Q: What chemical problem does this site on MraZ, a transcriptional regulator from Chloroflexota, pose for a binder?

A: It mixes oily leucine and phenylalanine side chains with charged groups and exposed backbone. A binder has to cover the oily parts while replacing the water that polar groups lose.

Q: Here is the target: MFLGQYHHNLDEKGRLTIPARFRDALVEGAYLTLGFDRNLRLLTQADFELMAEKINHLSMTDPDIRQLRRLIFANASEVQLDRLGRTLIPQFLREFCGLESEAVIVGVGEAIEIWSPAAWTEQENLIQDAEGNAQRYAELDLSI

And the starting design, a 78-residue helical minibinder: SIEEGLRELQRAFNSFLRRYLAGERSPDPAEVARAESLLRRLGERLAGDGSAAARQARRWRAKYRDLIRVLLRLMRSS

This is the structural model for those sequences.
């Protein structure tokens, strides 16, 4: 379970320090992929395999299913933490998401999201929209 | 704005994906037309802009375009 938000810097090689409380889940390896919200997702191996299985149950004889899988998974990169708890964010993923010297690392339960500060600020502004927030939370009805 | 256009495309893609995974096979023509219009307008706005922000926006626009197109083909072919 990944929770909270953290503001960390990337070094000149593109290494990002992962929050200490997230590191134990990532020791055996992790996958970094493009998220759907103009961010990155950092997944444990188990959670990456679960996401891949959801798509794998679709027919592989359908060329459009194969293309969908390529569009979703082709940018994934297996990553590991170094001795200092850092992971290298490949340059093409940094360019895709606008990561330069700083990142916002957000725990969202089953995954870690990595955002540029500008993209995260925009996401926070959407969350703080009082009119839209009331409607979105009412529709979710967290009390069930 | 460029950011607003990308956000609208992101929402359109997520909506089409969620509906496809839930079994929907008849996409709403108004939503399809809206997504196509968003793609066109954003592409026109980005044309000729050489900034780093515009290059990044083109990458995401292309990604959402390709994902939306493949999802629409999947919905229509079943």
């Amino acid at each position: 379970m990944f929770l909270g938000q953290y503001h960390h810097n990337l070094d000149e090689k593109g290494r990002l320090t992962i929050p200490a409380r997230f590191r134990d889940a990532l020791v055996e390896g992790a996958y970094l992929t493009l998220g759907f919200d103009r961010n990155l997702r950092l997944l444990t191996q188990a959670d990456f395999e679960l996401m891949a299985e959801k798509i794998n149950h679709l027919s592989m004889t359908d060329p459009d299913i194969r293309q969908l899988r390529r569009l979703i998974f082709a940018n994934a990169s297996e990553v590991q933490l170094d001795r200092l708890g850092r992971t290298l964010i490949p340059q093409f993923l940094r360019e895709f998401c606008g990561l330069e010297s700083e990142a916002v690392i957000v725990g969202v339960g089953e995954a870690i999201e990595i955002w540029s500060p500008a993209a995260w600020t925009e996401q926070e502004n959407l969350i703080q929209d009082a009119e839209g927030n009331a409607q979105r939370y009412a529709e979710l009805d967290l009390s069930i | 704005s460029i950011e607003e256009g990308l956000r609208e495309l992101q929402r359109a893609f997520n909506s089409f994906l969620r509906r496809y995974l839930a079994g929907e096979r008849s996409p709403d023509p108004a939503e399809v037309a809206r997504a196509e219009s968003l793609l066109r307008r954003l592409g026109e706005r980005l044309a000729g802009d050489g900034s780093a922000a515009a290059r990044q926006a083109r990458r995401w626009r292309a990604k959402y375009r390709d994902l939306i197109r493949v999802l629409l083909r999947l919905m229509r072919s079943s």

How should I read the effects of mutating this binder?

A: The structures are computed, so every effect on binding is a prediction rather than a measurement.

Q: The first round is Asp66→Ala, in helix 3, where the aspartate rests against the target's Leu71. Does it improve complementarity?

A: No, predicted binding worsens. The variant cannot be placed reliably on the target, so the cause is unclear. The start remains the running best.

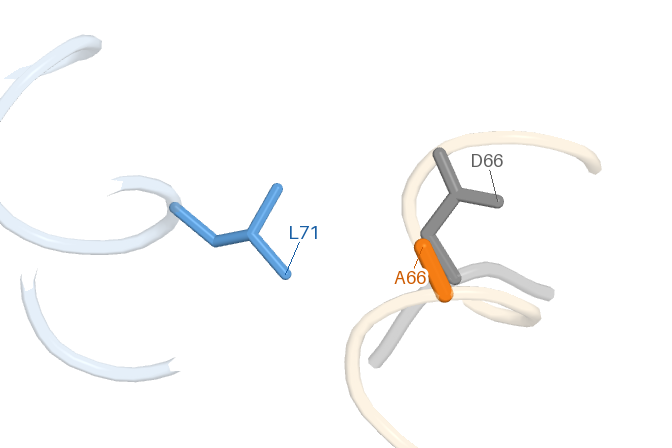
Asp66→Ala beside the target's Leu71, with the old side chain gray, the new one orange and target residues blue. Dashes in these pictures mark polar contacts in a single prediction; the discussion ignores those that don't recur across predictions.

Q: Asn14, in helix 1, only grazes the target's Phe36 and Asp37. What affinity change is expected for Asn14→His?

A: A large decrease. No dependable binding arrangement emerges to explain it, though the larger ring may be hard to accommodate in the interface as it stands.

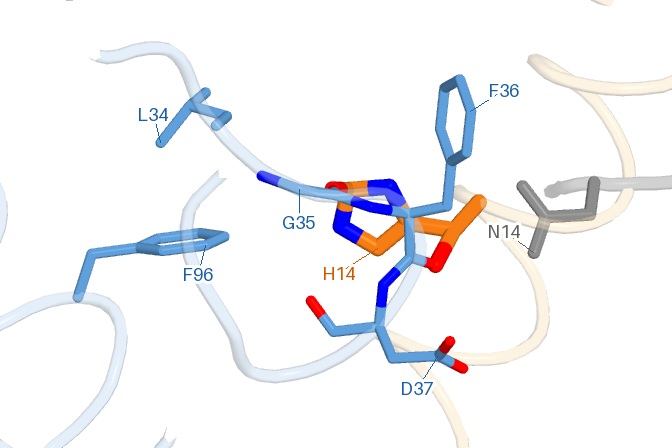
Asn14→His with the target's Phe36 and Asp37.

Q: Leu17, a turn further along, lies against the target's Phe36. How does Leu17→Met bind compared with the running best?

A: Far more weakly, by prediction, and with no settled position. Branched leucine may fit that aromatic ring better than flexible methionine.

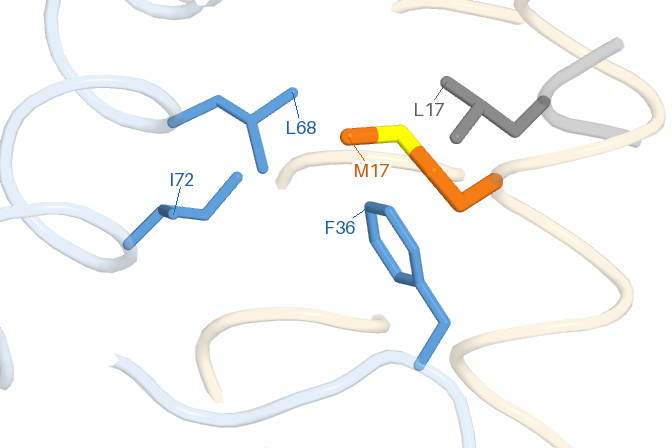
Leu17→Met near the target's Phe36, Leu68 and Ile72.

Q: In helix 1, Glu3 forms a salt bridge with the target's Arg38 and touches its Glu122. In helix 3, Gln56 leans on the target's Phe96 and hydrogen-bonds to the backbone there and at Cys97. Would Glu3→Gln/Gln56→Met hold on more firmly?

A: No, less firmly in the prediction, and its placement is uncertain. One mutation removes a charge and the other a hydrogen-bonding amide, so either could be responsible.

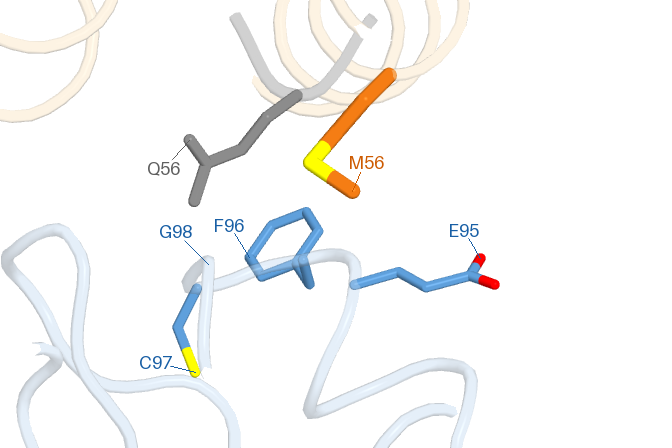
Gln56→Met beside the target's Phe96 and Cys97.

Q: Lys63, in helix 3, hydrogen-bonds to the backbone of the target's Leu71. Lys63→Arg: good idea or bad idea for binding?

A: Good idea, predicted affinity rises, and this becomes the running best. Arginine keeps that bond and also meets the target's Leu34 and Phe96, while the binder's Leu67 gains contact with the target's Phe36. Arginine's broad, flat end probably covers this patch better.

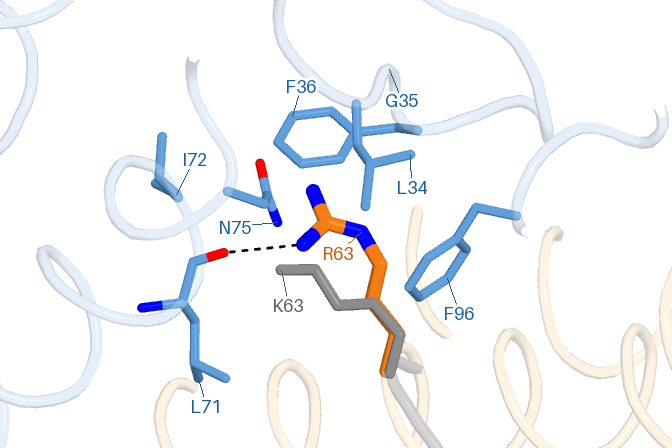
Lys63→Arg among the target's Leu34, Leu71 and Phe96.

Q: Gln56 still bonds to the backbone of the target's Phe96. Does Gln56→Phe improve the fit?

A: No, modelled binding worsens sharply, leaving no trustworthy complex. Phenylalanine, like methionine, cannot donate that hydrogen bond, which suggests a polar group matters here.

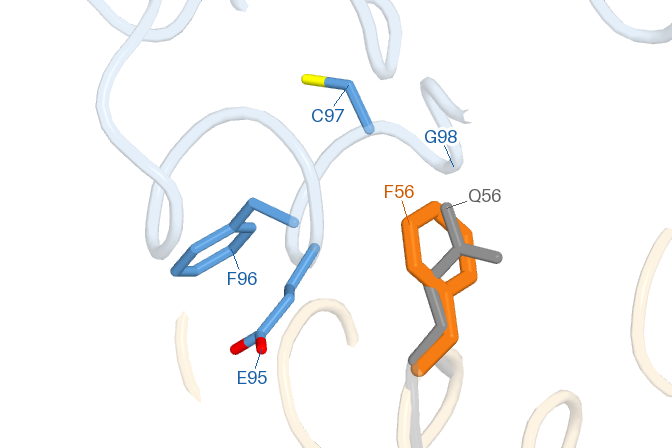
Gln56→Phe laid onto the earlier design's pose, near the target's Phe96 and Cys97.

Q: Gln10, in helix 1, touches and hydrogen-bonds to the target's Asp37. What is the expected affinity change for Gln10→Asn?

A: None to speak of, so Gln10 stays. Asparagine still bonds to Asp37 and adds a bond to the target's Phe36 backbone. The binder's Arg63 also bonds to the target's Gly35 backbone, and a like-charge approach between binder Glu3 and target Glu122 disappears. Either amide seems adequate.

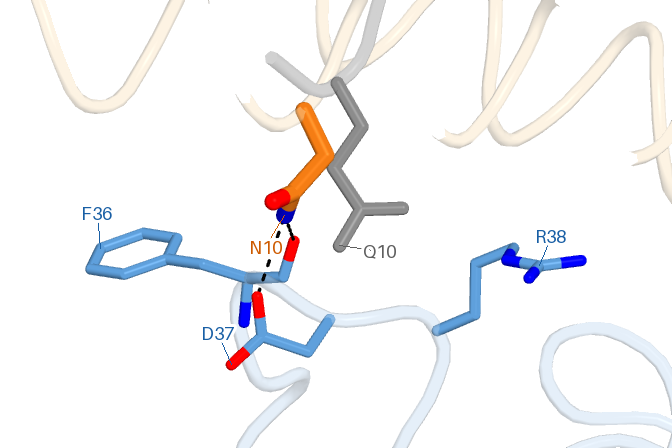
Gln10→Asn with the target's Phe36, Asp37 and Arg38.

Q: Arg73, late in helix 3, lies against the target's Asp64 in a salt bridge. Describe how Arg73→Lys binds.

A: It is predicted to bind much as the running best does, and is not kept. Lysine retains the contact without the salt bridge, so that bridge may contribute little.

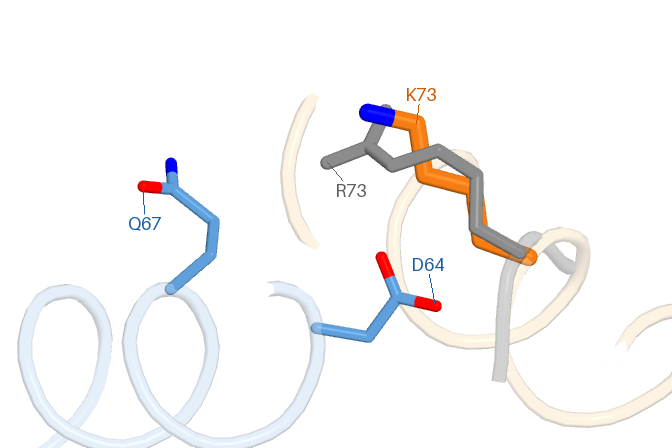
Arg73→Lys near the target's Asp64 and Gln67.

Q: Val70, in helix 3, nestles among the target's Asp64, Gln67, Leu68 and Leu71. Would Val70→Ala give a firmer hold?

A: No, the computed hold is far weaker, with no clear docking position. Losing two methyl groups probably leaves a gap against the target's helix.

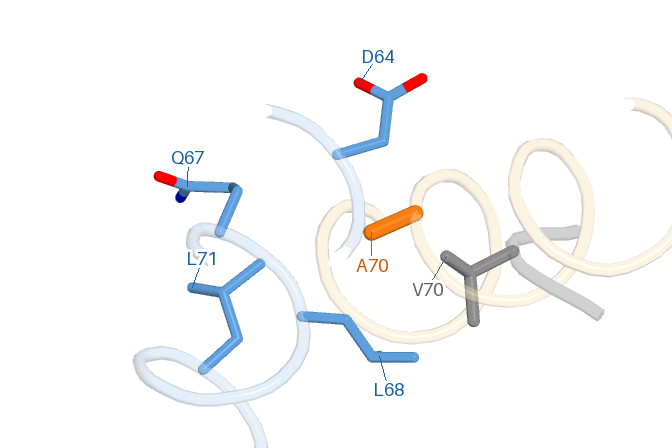
Val70→Ala among the target's Asp64, Gln67, Leu68 and Leu71.

Q: Glu3 pairs with the target's Arg38 but sits near its similarly charged Glu122. Leu67, in helix 3, touches the target's Phe36 and Leu71. Glu3→Phe/Leu67→Tyr: good idea or bad?

A: Bad idea; predicted binding drops steeply, and the geometry is unresolved. The lost charge pair, crowding by tyrosine, or both could explain it.

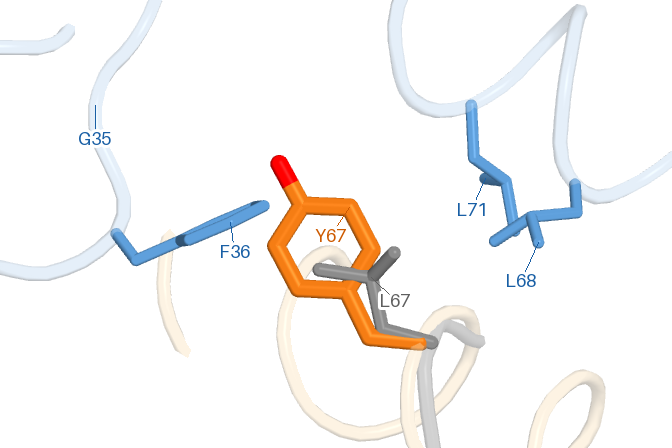
Leu67→Tyr laid onto the earlier design's pose, near the target's Phe36, Leu68 and Leu71.

Q: Arg59, in helix 3, forms a salt bridge with the target's Glu95 and rests on its Phe96. Does Arg59→Met improve complementarity?

A: No, computed binding is essentially unchanged, and Arg59 stays. Methionine loses the bridge but still covers Phe96, suggesting that packing matters more than charge here.

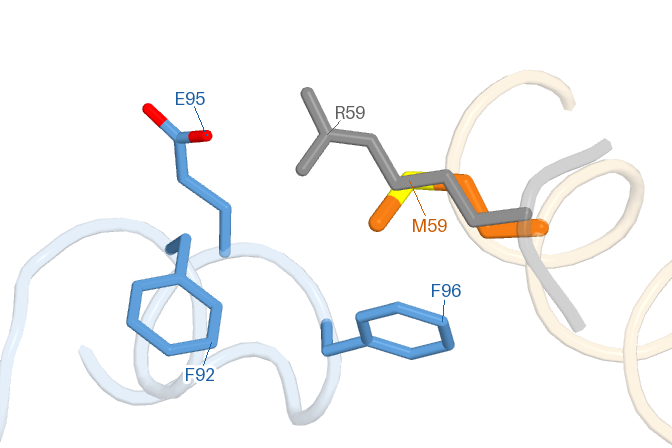
Arg59→Met beside the target's Phe92, Glu95 and Phe96.

Q: Glu4, in helix 1, has no lasting target contact. Arg63 touches the target's Leu34 and Phe96 and bonds to its Leu71 backbone. What affinity change is expected for Glu4→Ala/Arg63→Tyr?

A: An increase, and both mutations carry forward. Tyr63 lies against the target's Leu34 and hydrogen-bonds to its Gly35 backbone, while Ala4 still makes no steady contact. The binder's Asn14 gains a bond to target Asp37, and its Trp60 meets target Cys97. The binder's Leu6 and Val70 loosen from the target's Arg38 and Leu71, respectively. A ring with a polar tip plausibly suits this mixed patch, but the round cannot separate the two mutations.

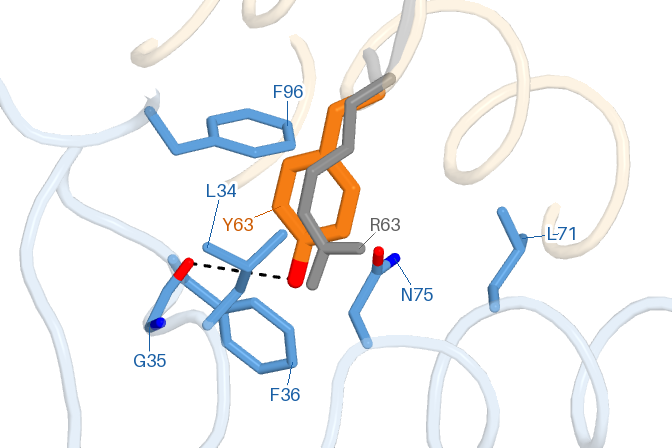
Arg63→Tyr with the target's Leu34, Gly35 and Leu71.

Q: Val70 now touches the target's Gln67 and Leu68. How does Val70→Tyr compare with the running best?

A: It is predicted to bind more weakly. Tyrosine reaches the target's Ile65 and Leu68, but the bridge from binder Arg59 to target Glu95 is lost. Taken with the alanine result, this suggests a space suited to a modest side chain.

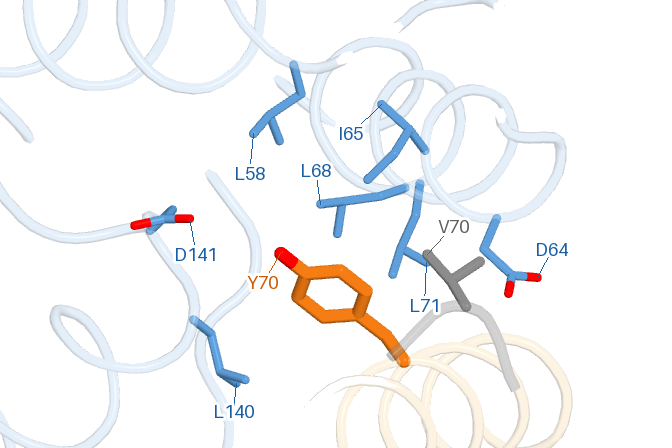
Val70→Tyr near the target's Ile65 and Leu68.

Q: Leu6, in helix 1, just brushes the target's Arg38. With Leu6→Phe, would the binder hold on more firmly?

A: No, far less firmly, by prediction. The ring does settle against Arg38, and the binder's Arg7 and Val70 gain contacts with the target's Leu126 and Leu71. However, the binder's Gln10 and Asn14 lose hydrogen bonds to the target's Arg38 and Asp37, and its Leu17 leaves target Phe36. The extra bulk may shift helix 1.

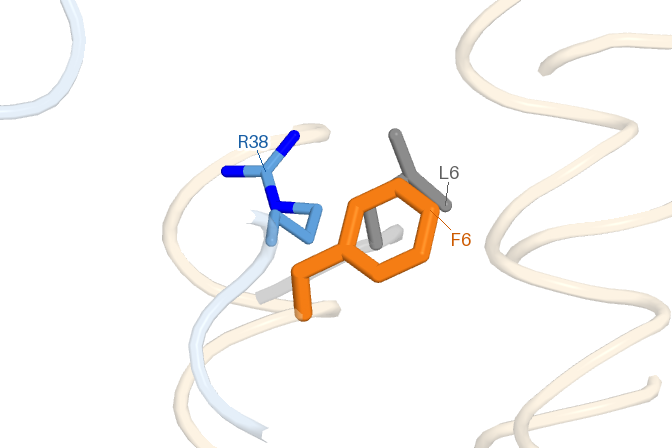
Leu6→Phe beside the target's Arg38.

Q: Arg73 still has its salt bridge to the target's Asp64. Arg73→Asn: good or bad for binding?

A: Neither, really. Predicted binding holds steady, and Arg73 stays. Asparagine hardly reaches Asp64, again suggesting a dispensable bridge.

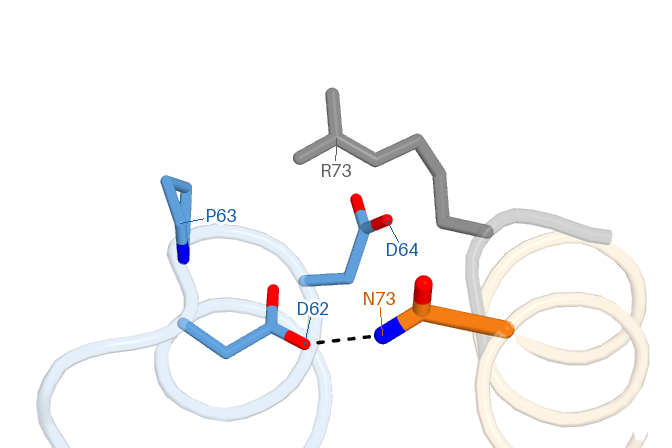
Arg73→Asn near the target's Asp62, Pro63 and Asp64.

Q: Asn14 now hydrogen-bonds to the target's Asp37. Does Asn14→His improve complementarity in this setting?

A: Yes, predicted binding improves, and the mutation is kept. Histidine preserves that bond, rests against the target's Phe36 and bonds to its backbone. The same mutation fared far worse in the starting design, so the changes at binder positions 4 and 63 may have altered how helix 1 meets this loop.

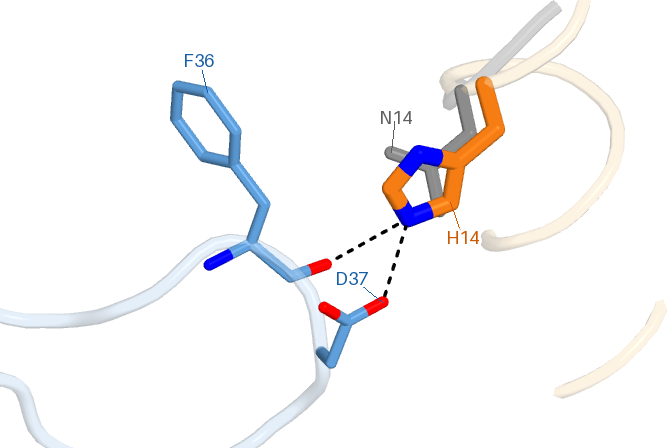
Asn14→His with the target's Phe36 and Asp37.

Q: Which design is best overall?

A: The one carrying Glu4→Ala/Asn14→His/Lys63→Tyr. It is predicted to bind far better than the start, with a confidently modelled interface.

Its sequence: SIEAGLRELQRAFHSFLRRYLAGERSPDPAEVARAESLLRRLGERLAGDGSAAARQARRWRAYYRDLIRVLLRLMRSS

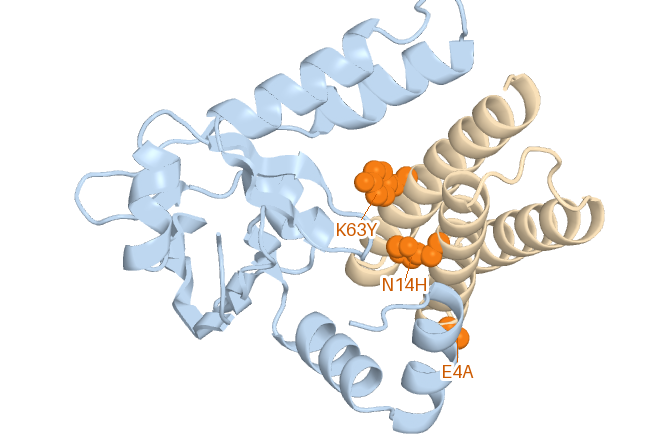
The final complex, with the target pale blue, the binder pale orange and side chains that differ from the start as orange spheres.

Q: So what does this target want from a binder?

A: The predictions favor side chains that combine packing with hydrogen bonds, especially to backbone. The binder's Gln10, His14, Tyr63 and Tyr64 do this along the target's Leu34 to Arg38 stretch, although histidine's benefit depends on its surroundings. The binder's Gln56 and Trp60 do likewise at target Phe96.

They also favor closely fitted hydrophobic groups: the binder's Phe13, Leu17 and Leu67 around target Phe36, and its Val70 against target Leu68. Salt bridges from binder positions 59 and 73 appear individually optional. In the binder, they disfavor an aromatic ring at 6 or 56, methionine at 17, alanine at 66, and either alanine or tyrosine at 70.